# Mutating a minibinder against an SCP2 sterol-binding domain-containing protein

The target is an SCP2 sterol-binding domain-containing protein from Pseudomonadota.

Target sequence: MQDESVLLPGLRKLAQRWEQSGHQLMSRRLEGALGREFRFECHGEEPLFLRLEPNGASVGPALPDRQPHATIAMGAQDWKRVLSGRWSVMTVVLGGRANFPKHERRYIMQLSMVMQALLLLEA

Starting binder sequence: MLSYEEIMKVVEKMVEKRVKEAYEEMKKEPEDEFFVIGNKVAKKLLKESLKFLKEQGLSKKEAMDIALMGLQAYNIGFTAAAKEVKKEKNQ

All complexes shown are computed models, so every binding outcome is a prediction rather than a measurement.

## Phenylalanine 35 to tyrosine and lysine 61 to glutamate

Together, these binder mutations are predicted to be beneficial. Tyr35 keeps the old ring's contacts with target Trp87, Val92 and Arg97, though not Thr91. Lys61 rested against target Met26, which Glu61 only grazes. A negative charge may suit the target's nearby Arg28 and Arg29, but neither mutation can be credited alone. This variant becomes the reference, the design on which new variants are built and against which they are judged.

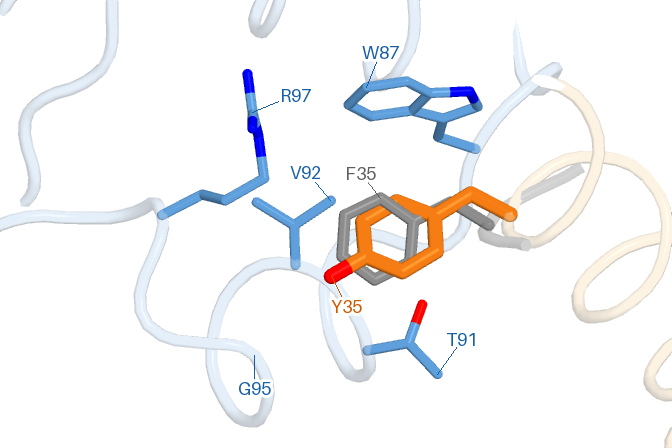
Phenylalanine 35 to tyrosine, with the old side chain gray, the new one orange and target residues, including Trp87, Val92 and Arg97, blue. Each close-up shows one of several predicted models, with close polar atoms joined by dashes; the discussion ignores those that don't recur across predictions.

## Tyrosine 35 to leucine and asparagine 75 to valine

This variant is predicted to bind far worse, so the reference stands. Leu35 touches target Trp87 and Thr91 but no longer reaches Val92 or Arg97. Val75 stays against target Met90 but cannot make the asparagine's hydrogen bond to target Gln116. Either the missing ring or the missing amide could be responsible.

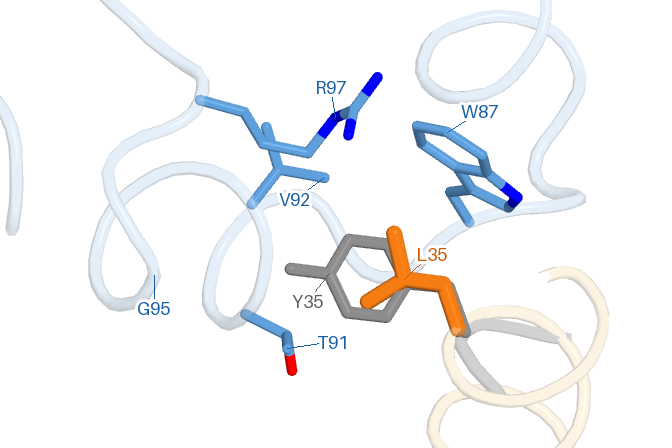
Tyrosine 35 to leucine, beside target Trp87, Thr91, Val92 and Arg97.

## Valine 36 to threonine

The mutation is predicted to be beneficial and joins the reference. Val36 only brushed target Arg86 and Trp87, whereas Thr36 lies against the arginine and hydrogen-bonds to the tryptophan. Binder Asn39 also gains a hydrogen bond to target Gln116. Threonine is about the size of valine, so the gain probably comes from placing a hydroxyl beside a polar partner without adding bulk.

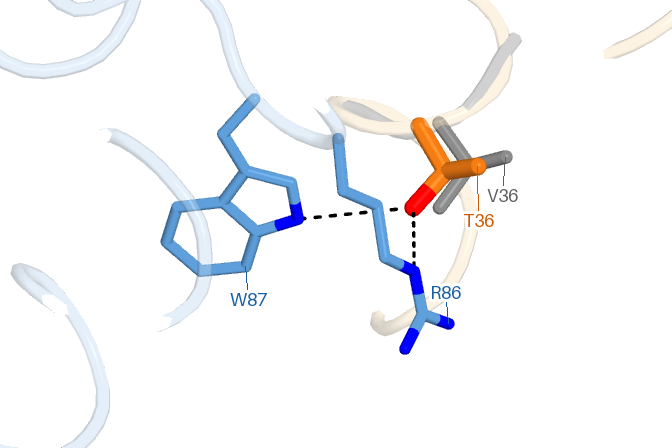
Valine 36 to threonine, next to target Arg86 and Trp87.

## Asparagine 39 to aspartate and methionine 69 to isoleucine

The pair is predicted to be strongly deleterious and is dropped. In the reference, Asn39 hydrogen-bonds to the target's Gly85 backbone and Gln116, while Met69 leans on target Arg29. The variant cannot be placed reliably on the target, so there are no new contacts to explain the result.

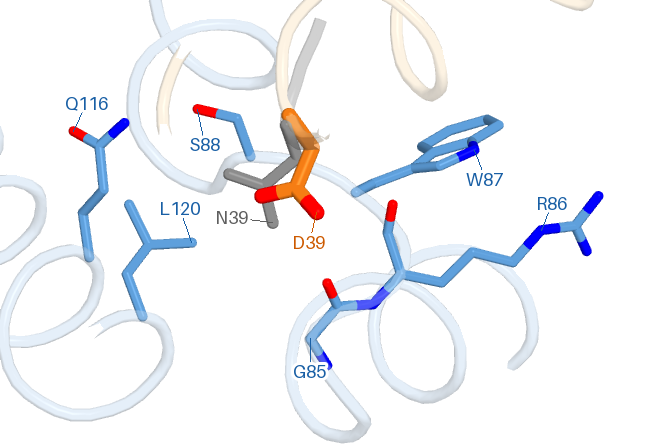
Asparagine 39 to aspartate, with target Gly85 through Ser88 and Gln116.

## Asparagine 39 to glycine

With glycine here, the binder is predicted to bind worse, and Asn39 stays. Gly39 loses the hydrogen bonds to target Gly85 and Gln116 and only skims Arg86 and Ser88. A new bond from binder Asn75 to target Ser88 apparently does not compensate. This suggests that the Asn39 amide is useful as a bridge between the target's loop and its neighboring helix.

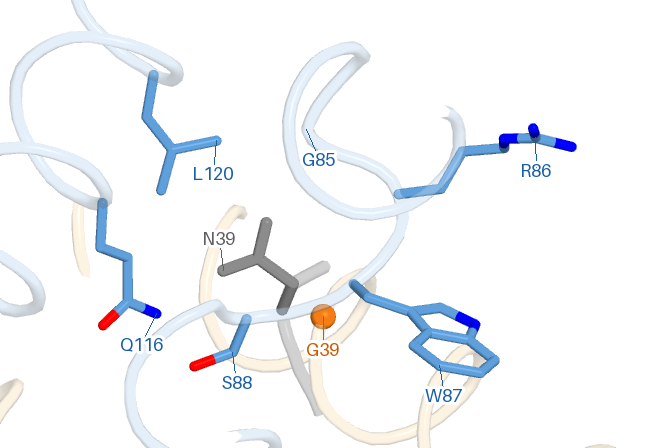
Asparagine 39 to glycine, near target Gly85, Arg86, Ser88 and Gln116.

## Leucine 71 to phenylalanine

Much worse binding is predicted, and the mutation is discarded. Leu71 sat against target Met113 and Gln116, while Phe71 meets target Gln116 and Leu120. Binder Asn75 also loses its hydrogen bond to that glutamine. The larger, rigid ring may disturb a close fit even though it is hydrophobic too.

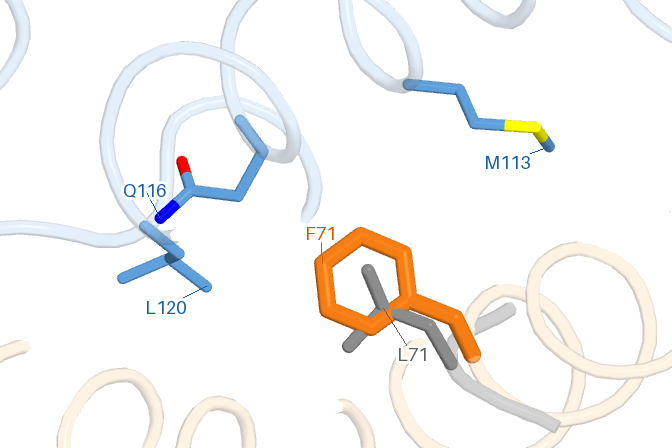
Leucine 71 to phenylalanine, among target Met113, Gln116 and Leu120.

## Methionine 14 to phenylalanine and aspartate 32 to glutamate

This variant is predicted to bind better and becomes the reference. Neither position touches the target consistently, before or after. Elsewhere, binder Glu61 gains a salt bridge to target Arg28 and binder Met64 reaches target Leu121, while binder Leu68 and Met69 lose touch with target Leu30 and Arg29, respectively. The helices may settle differently, but the contacts do not reveal how, or which mutation matters.

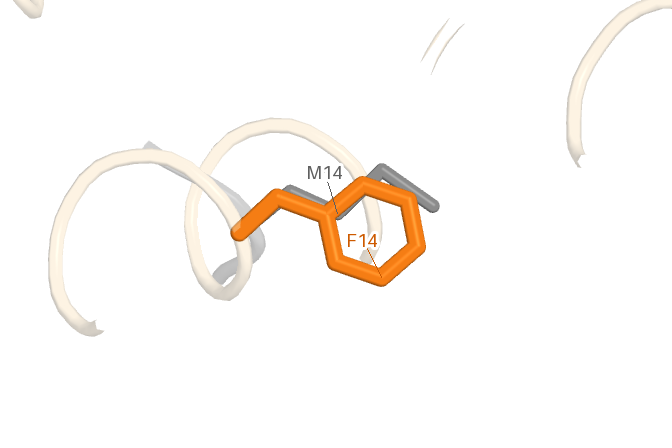
Methionine 14 to phenylalanine, with no target residue near enough to draw.

## Threonine 79 to valine

The prediction for this swap is deleterious, so Thr79 remains. Val79 keeps the threonine's contact with target Leu94 and adds target Thr91, which does not explain the decline. Touching more of the target is not necessarily an improvement.

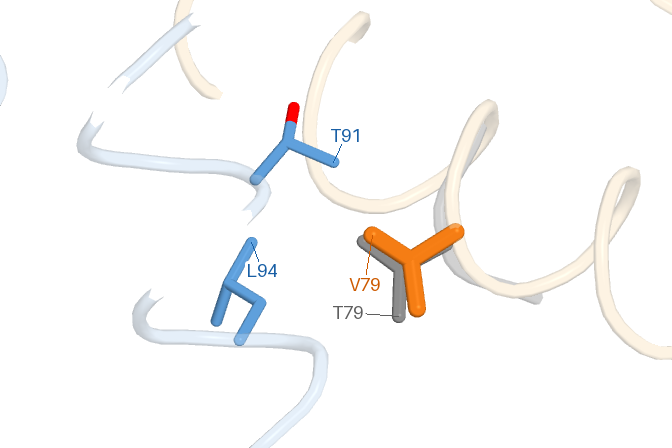
Threonine 79 to valine, alongside target Thr91 and Leu94.

## Lysine 60 to glutamate and glutamine 72 to glutamate

These mutations are predicted to be deleterious together, and neither is kept. Binder position 60 loses only a glancing touch with target Leu25. Glu72 stays against target Met90 and Met113 and gains a salt bridge to Arg29, but binder Asp65 loses its own bridge to that arginine, and binder Glu61 parts from target Arg28. The new ion pair seems to come at the expense of existing ones.

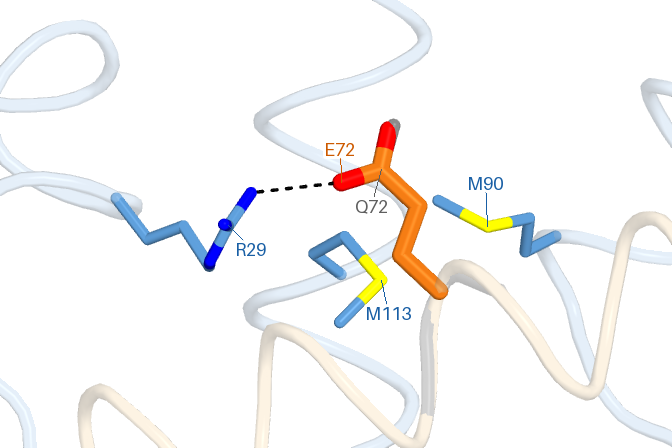
Glutamine 72 to glutamate, with target Arg29, Met90 and Met113.

## Lysine 43 to isoleucine and aspartate 65 to glutamate

Predicted binding is far worse, leaving the reference unchanged. Ile43 still touches target Leu120 but cannot replace the lysine's salt bridge to target Glu122. Glu65 keeps the salt bridge to target Arg29 but loses the backbone hydrogen bond with it. Binder Asn39 and Glu61 also lose their polar links to target Gln116 and Arg28, respectively. Either mutation could carry the cost.

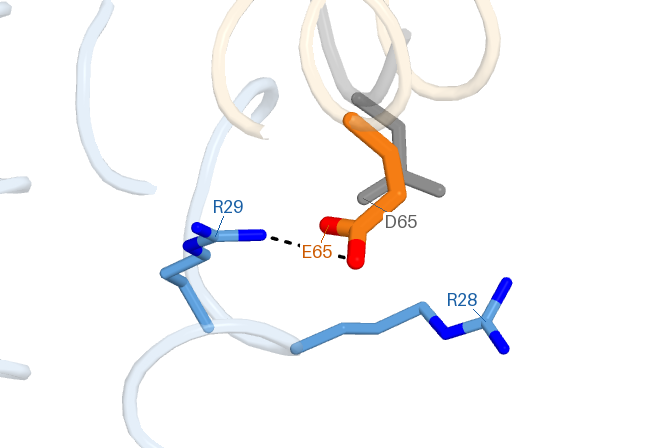
Aspartate 65 to glutamate, beside target Arg28 and Arg29.

## Tyrosine 35 to proline and asparagine 75 to glutamine

This combination is predicted to be strongly deleterious and is set aside. Of the tyrosine's target partners, Pro35 retains only Trp87, and proline may also strain the binder's helix. Gln75 keeps the hydrogen bond to target Gln116 and adds others to Ser88 and Thr91, while binder Asn39 loses its bond to Gln116. Any benefit from the new bonds appears to be outweighed.

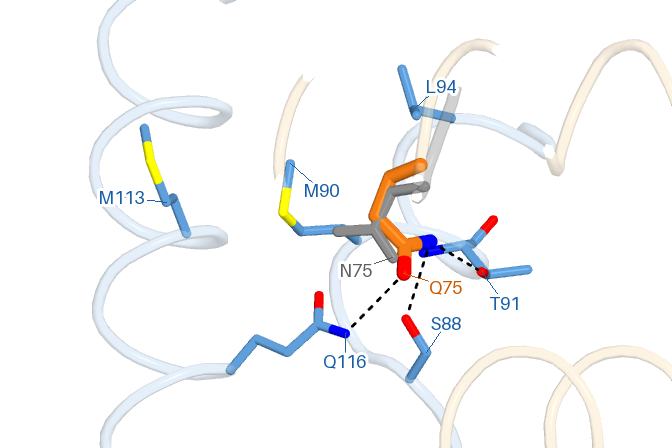
Asparagine 75 to glutamine, among target Ser88, Met90, Thr91 and Gln116.

## Leucine 68 to glutamate and threonine 79 to glutamine

The variant is predicted to bind much worse and is not adopted. In the reference, Leu68 nestles among target Met26, Arg29 and Met113, and Thr79 touches target Leu94. No dependable bound arrangement emerges for the variant, so the cause is uncertain, though burying a charge between methionines would plausibly be costly.

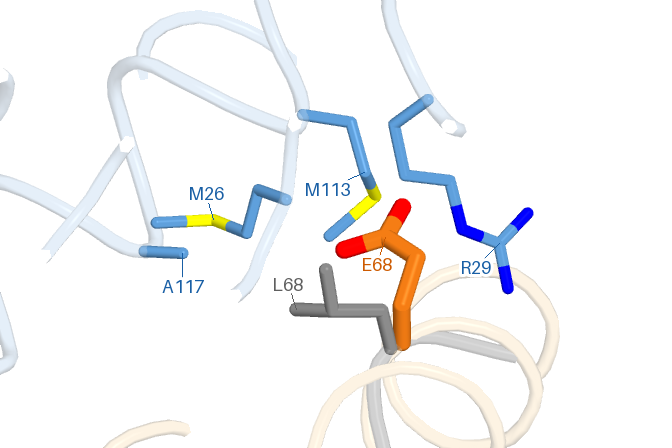
Leucine 68 to glutamate, overlaid on the reference pose near target Met26, Arg29, Met113 and Ala117.

## Tyrosine 35 to tryptophan and glutamate 61 to lysine

Worse binding is predicted, so Tyr35 and Glu61 stay. Trp35 keeps the tyrosine's contacts and adds target Thr91. Lys61 gives up the salt bridge to target Arg28 and merely grazes Gln24 and Leu25. Charge reversal near an arginine is a likely cause, but the bulkier ring may contribute, and binder Asn39 also loses its bond to target Gln116.

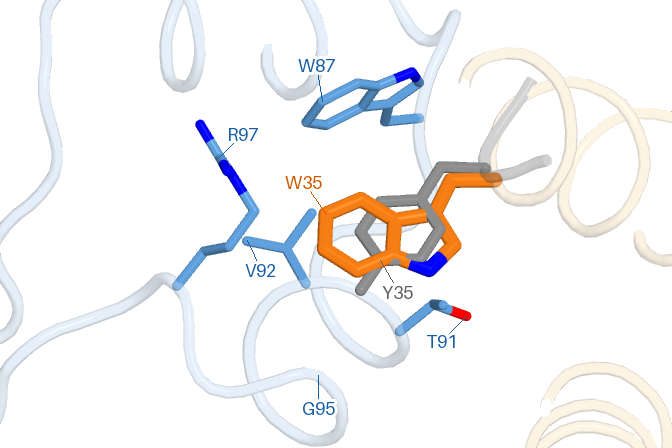
Tyrosine 35 to tryptophan, beside target Trp87, Thr91, Val92 and Arg97.

## Glutamine 72 to glutamate

On its own, this mutation is predicted to be deleterious, and Gln72 is retained. Glu72 again pairs with target Arg29, this time leaving Met90. Binder Glu61 again separates from target Arg28, and binder Asp65 loses its backbone hydrogen bond with target Arg29. The disruption therefore does not require the mutation at position 60, and an extra acid here probably competes with an arrangement that already serves these arginines.

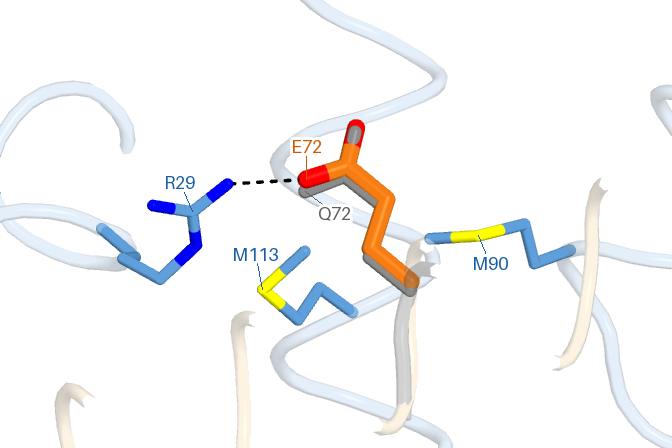
Glutamine 72 to glutamate, near target Arg29, Met90 and Met113.

## Asparagine 39 to aspartate and aspartate 65 to glutamine

A strongly deleterious effect is predicted, and the reference holds. Asp39 remains against target Arg86, Trp87 and Ser88 but loses the hydrogen bonds to Gly85 and Gln116, probably because its charged side chain cannot donate one. Gln65 trades the salt bridge and backbone bond with target Arg29 for a contact with Ser27, and binder Glu61 loses target Arg28. The effects of the two mutations cannot be separated.

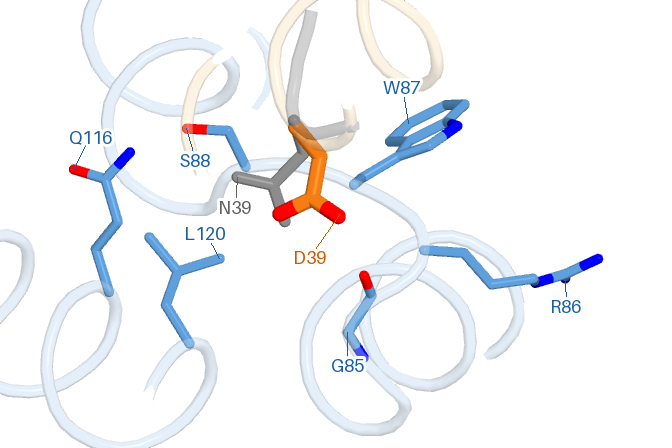
Asparagine 39 to aspartate, beside target Gly85 through Ser88, Gln116 and Leu120.

## Leucine 71 to glutamine

This variant is predicted to bind far worse and is rejected. Gln71 hydrogen-bonds to target Gln116, which the leucine simply rested against. Meanwhile, binder Asn39 loses its bond to that residue, and binder Thr36 its bond to target Trp87. A polar group here may unsettle hydrogen bonds that leucine leaves intact.

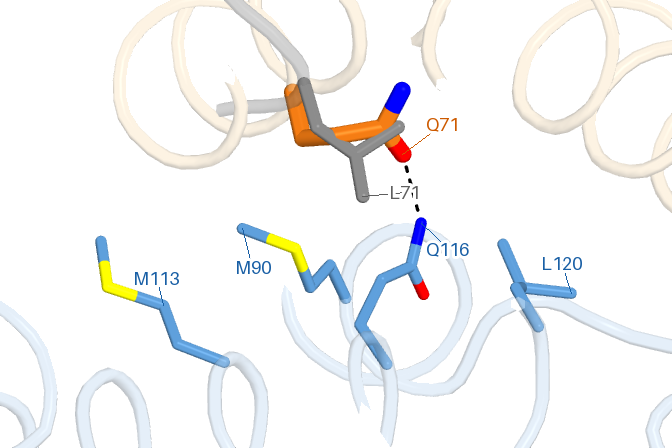
Leucine 71 to glutamine, among target Met90, Met113, Gln116 and Leu120.

## Tyrosine 35 to serine and leucine 71 to tyrosine

The pair is predicted to be highly deleterious and goes no further. Ser35 touches target Trp87 but falls short of Val92 and Arg97. Tyr71 stays against target Gln116, adding Met113 and a hydrogen bond to Ser88, yet binder Leu46 and Met64 both lose target Leu121. The result fits a preference for a ring at position 35 and against one at 71, without isolating either.

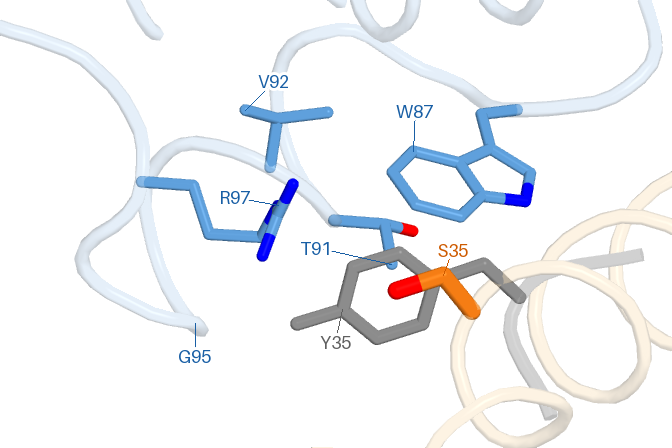
Tyrosine 35 to serine, with target Trp87, Val92 and Arg97.

## Alanine 42 to valine and glutamine 72 to tryptophan

Much worse binding is predicted, and neither mutation is kept. Val42, like the alanine, hardly reaches target Gln116 and Leu120. Trp72 adds target Met109 to the glutamine's contacts with Met90 and Met113, but binder Asn39 loses its bond to target Gln116 and binder Glu61 its bridge to target Arg28. Added bulk at either position may shift the binder.

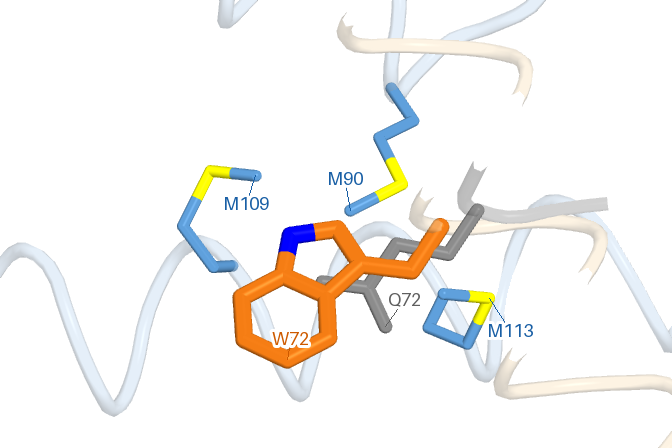
Glutamine 72 to tryptophan, among target Met90, Met109 and Met113.

## The resulting design

The best design carries methionine 14 to phenylalanine, aspartate 32 to glutamate, phenylalanine 35 to tyrosine, valine 36 to threonine and lysine 61 to glutamate. It is predicted to bind far better than the starting binder, with a confidently modeled interface.

Final sequence: MLSYEEIMKVVEKFVEKRVKEAYEEMKKEPEEEFYTIGNKVAKKLLKESLKFLKEQGLSKEEAMDIALMGLQAYNIGFTAAAKEVKKEKNQ

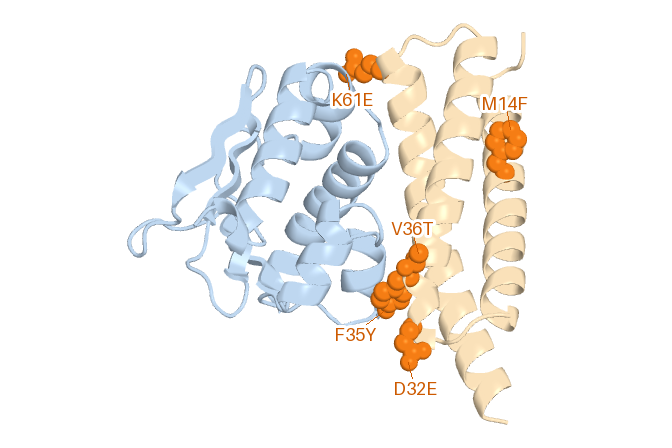
The final complex, with the target pale blue, the binder pale orange and the mutated side chains as orange spheres.

## What the predictions favor

On the binder's second helix, the predictions favor an aromatic ring at position 35 against target Trp87, Val92 and Arg97, although this position is only mutated in pairs. Single mutations support threonine at 36, bonding to target Trp87, and asparagine at 39, linking target Gly85 and Gln116.

On the third helix, single mutations favor leucine at 71 over phenylalanine or glutamine, glutamine at 72 over glutamate, and threonine at 79 over valine. Paired mutations suggest keeping a hydrophobic side chain at 68, between target Met26 and Met113, and asparagine at 75, bonded to target Gln116. They also point to matched charges across both helices, with binder Lys43, Glu61 and Asp65 facing target Glu122, Arg28 and Arg29, respectively.

The predictions disfavor variants that shrink binder position 35, remove the amide at 39, add bulk at 71 or 72, or put an acid at 68 or 72. A new contact tends not to pay when it costs the existing bonds to target Gln116, Arg28 or Arg29.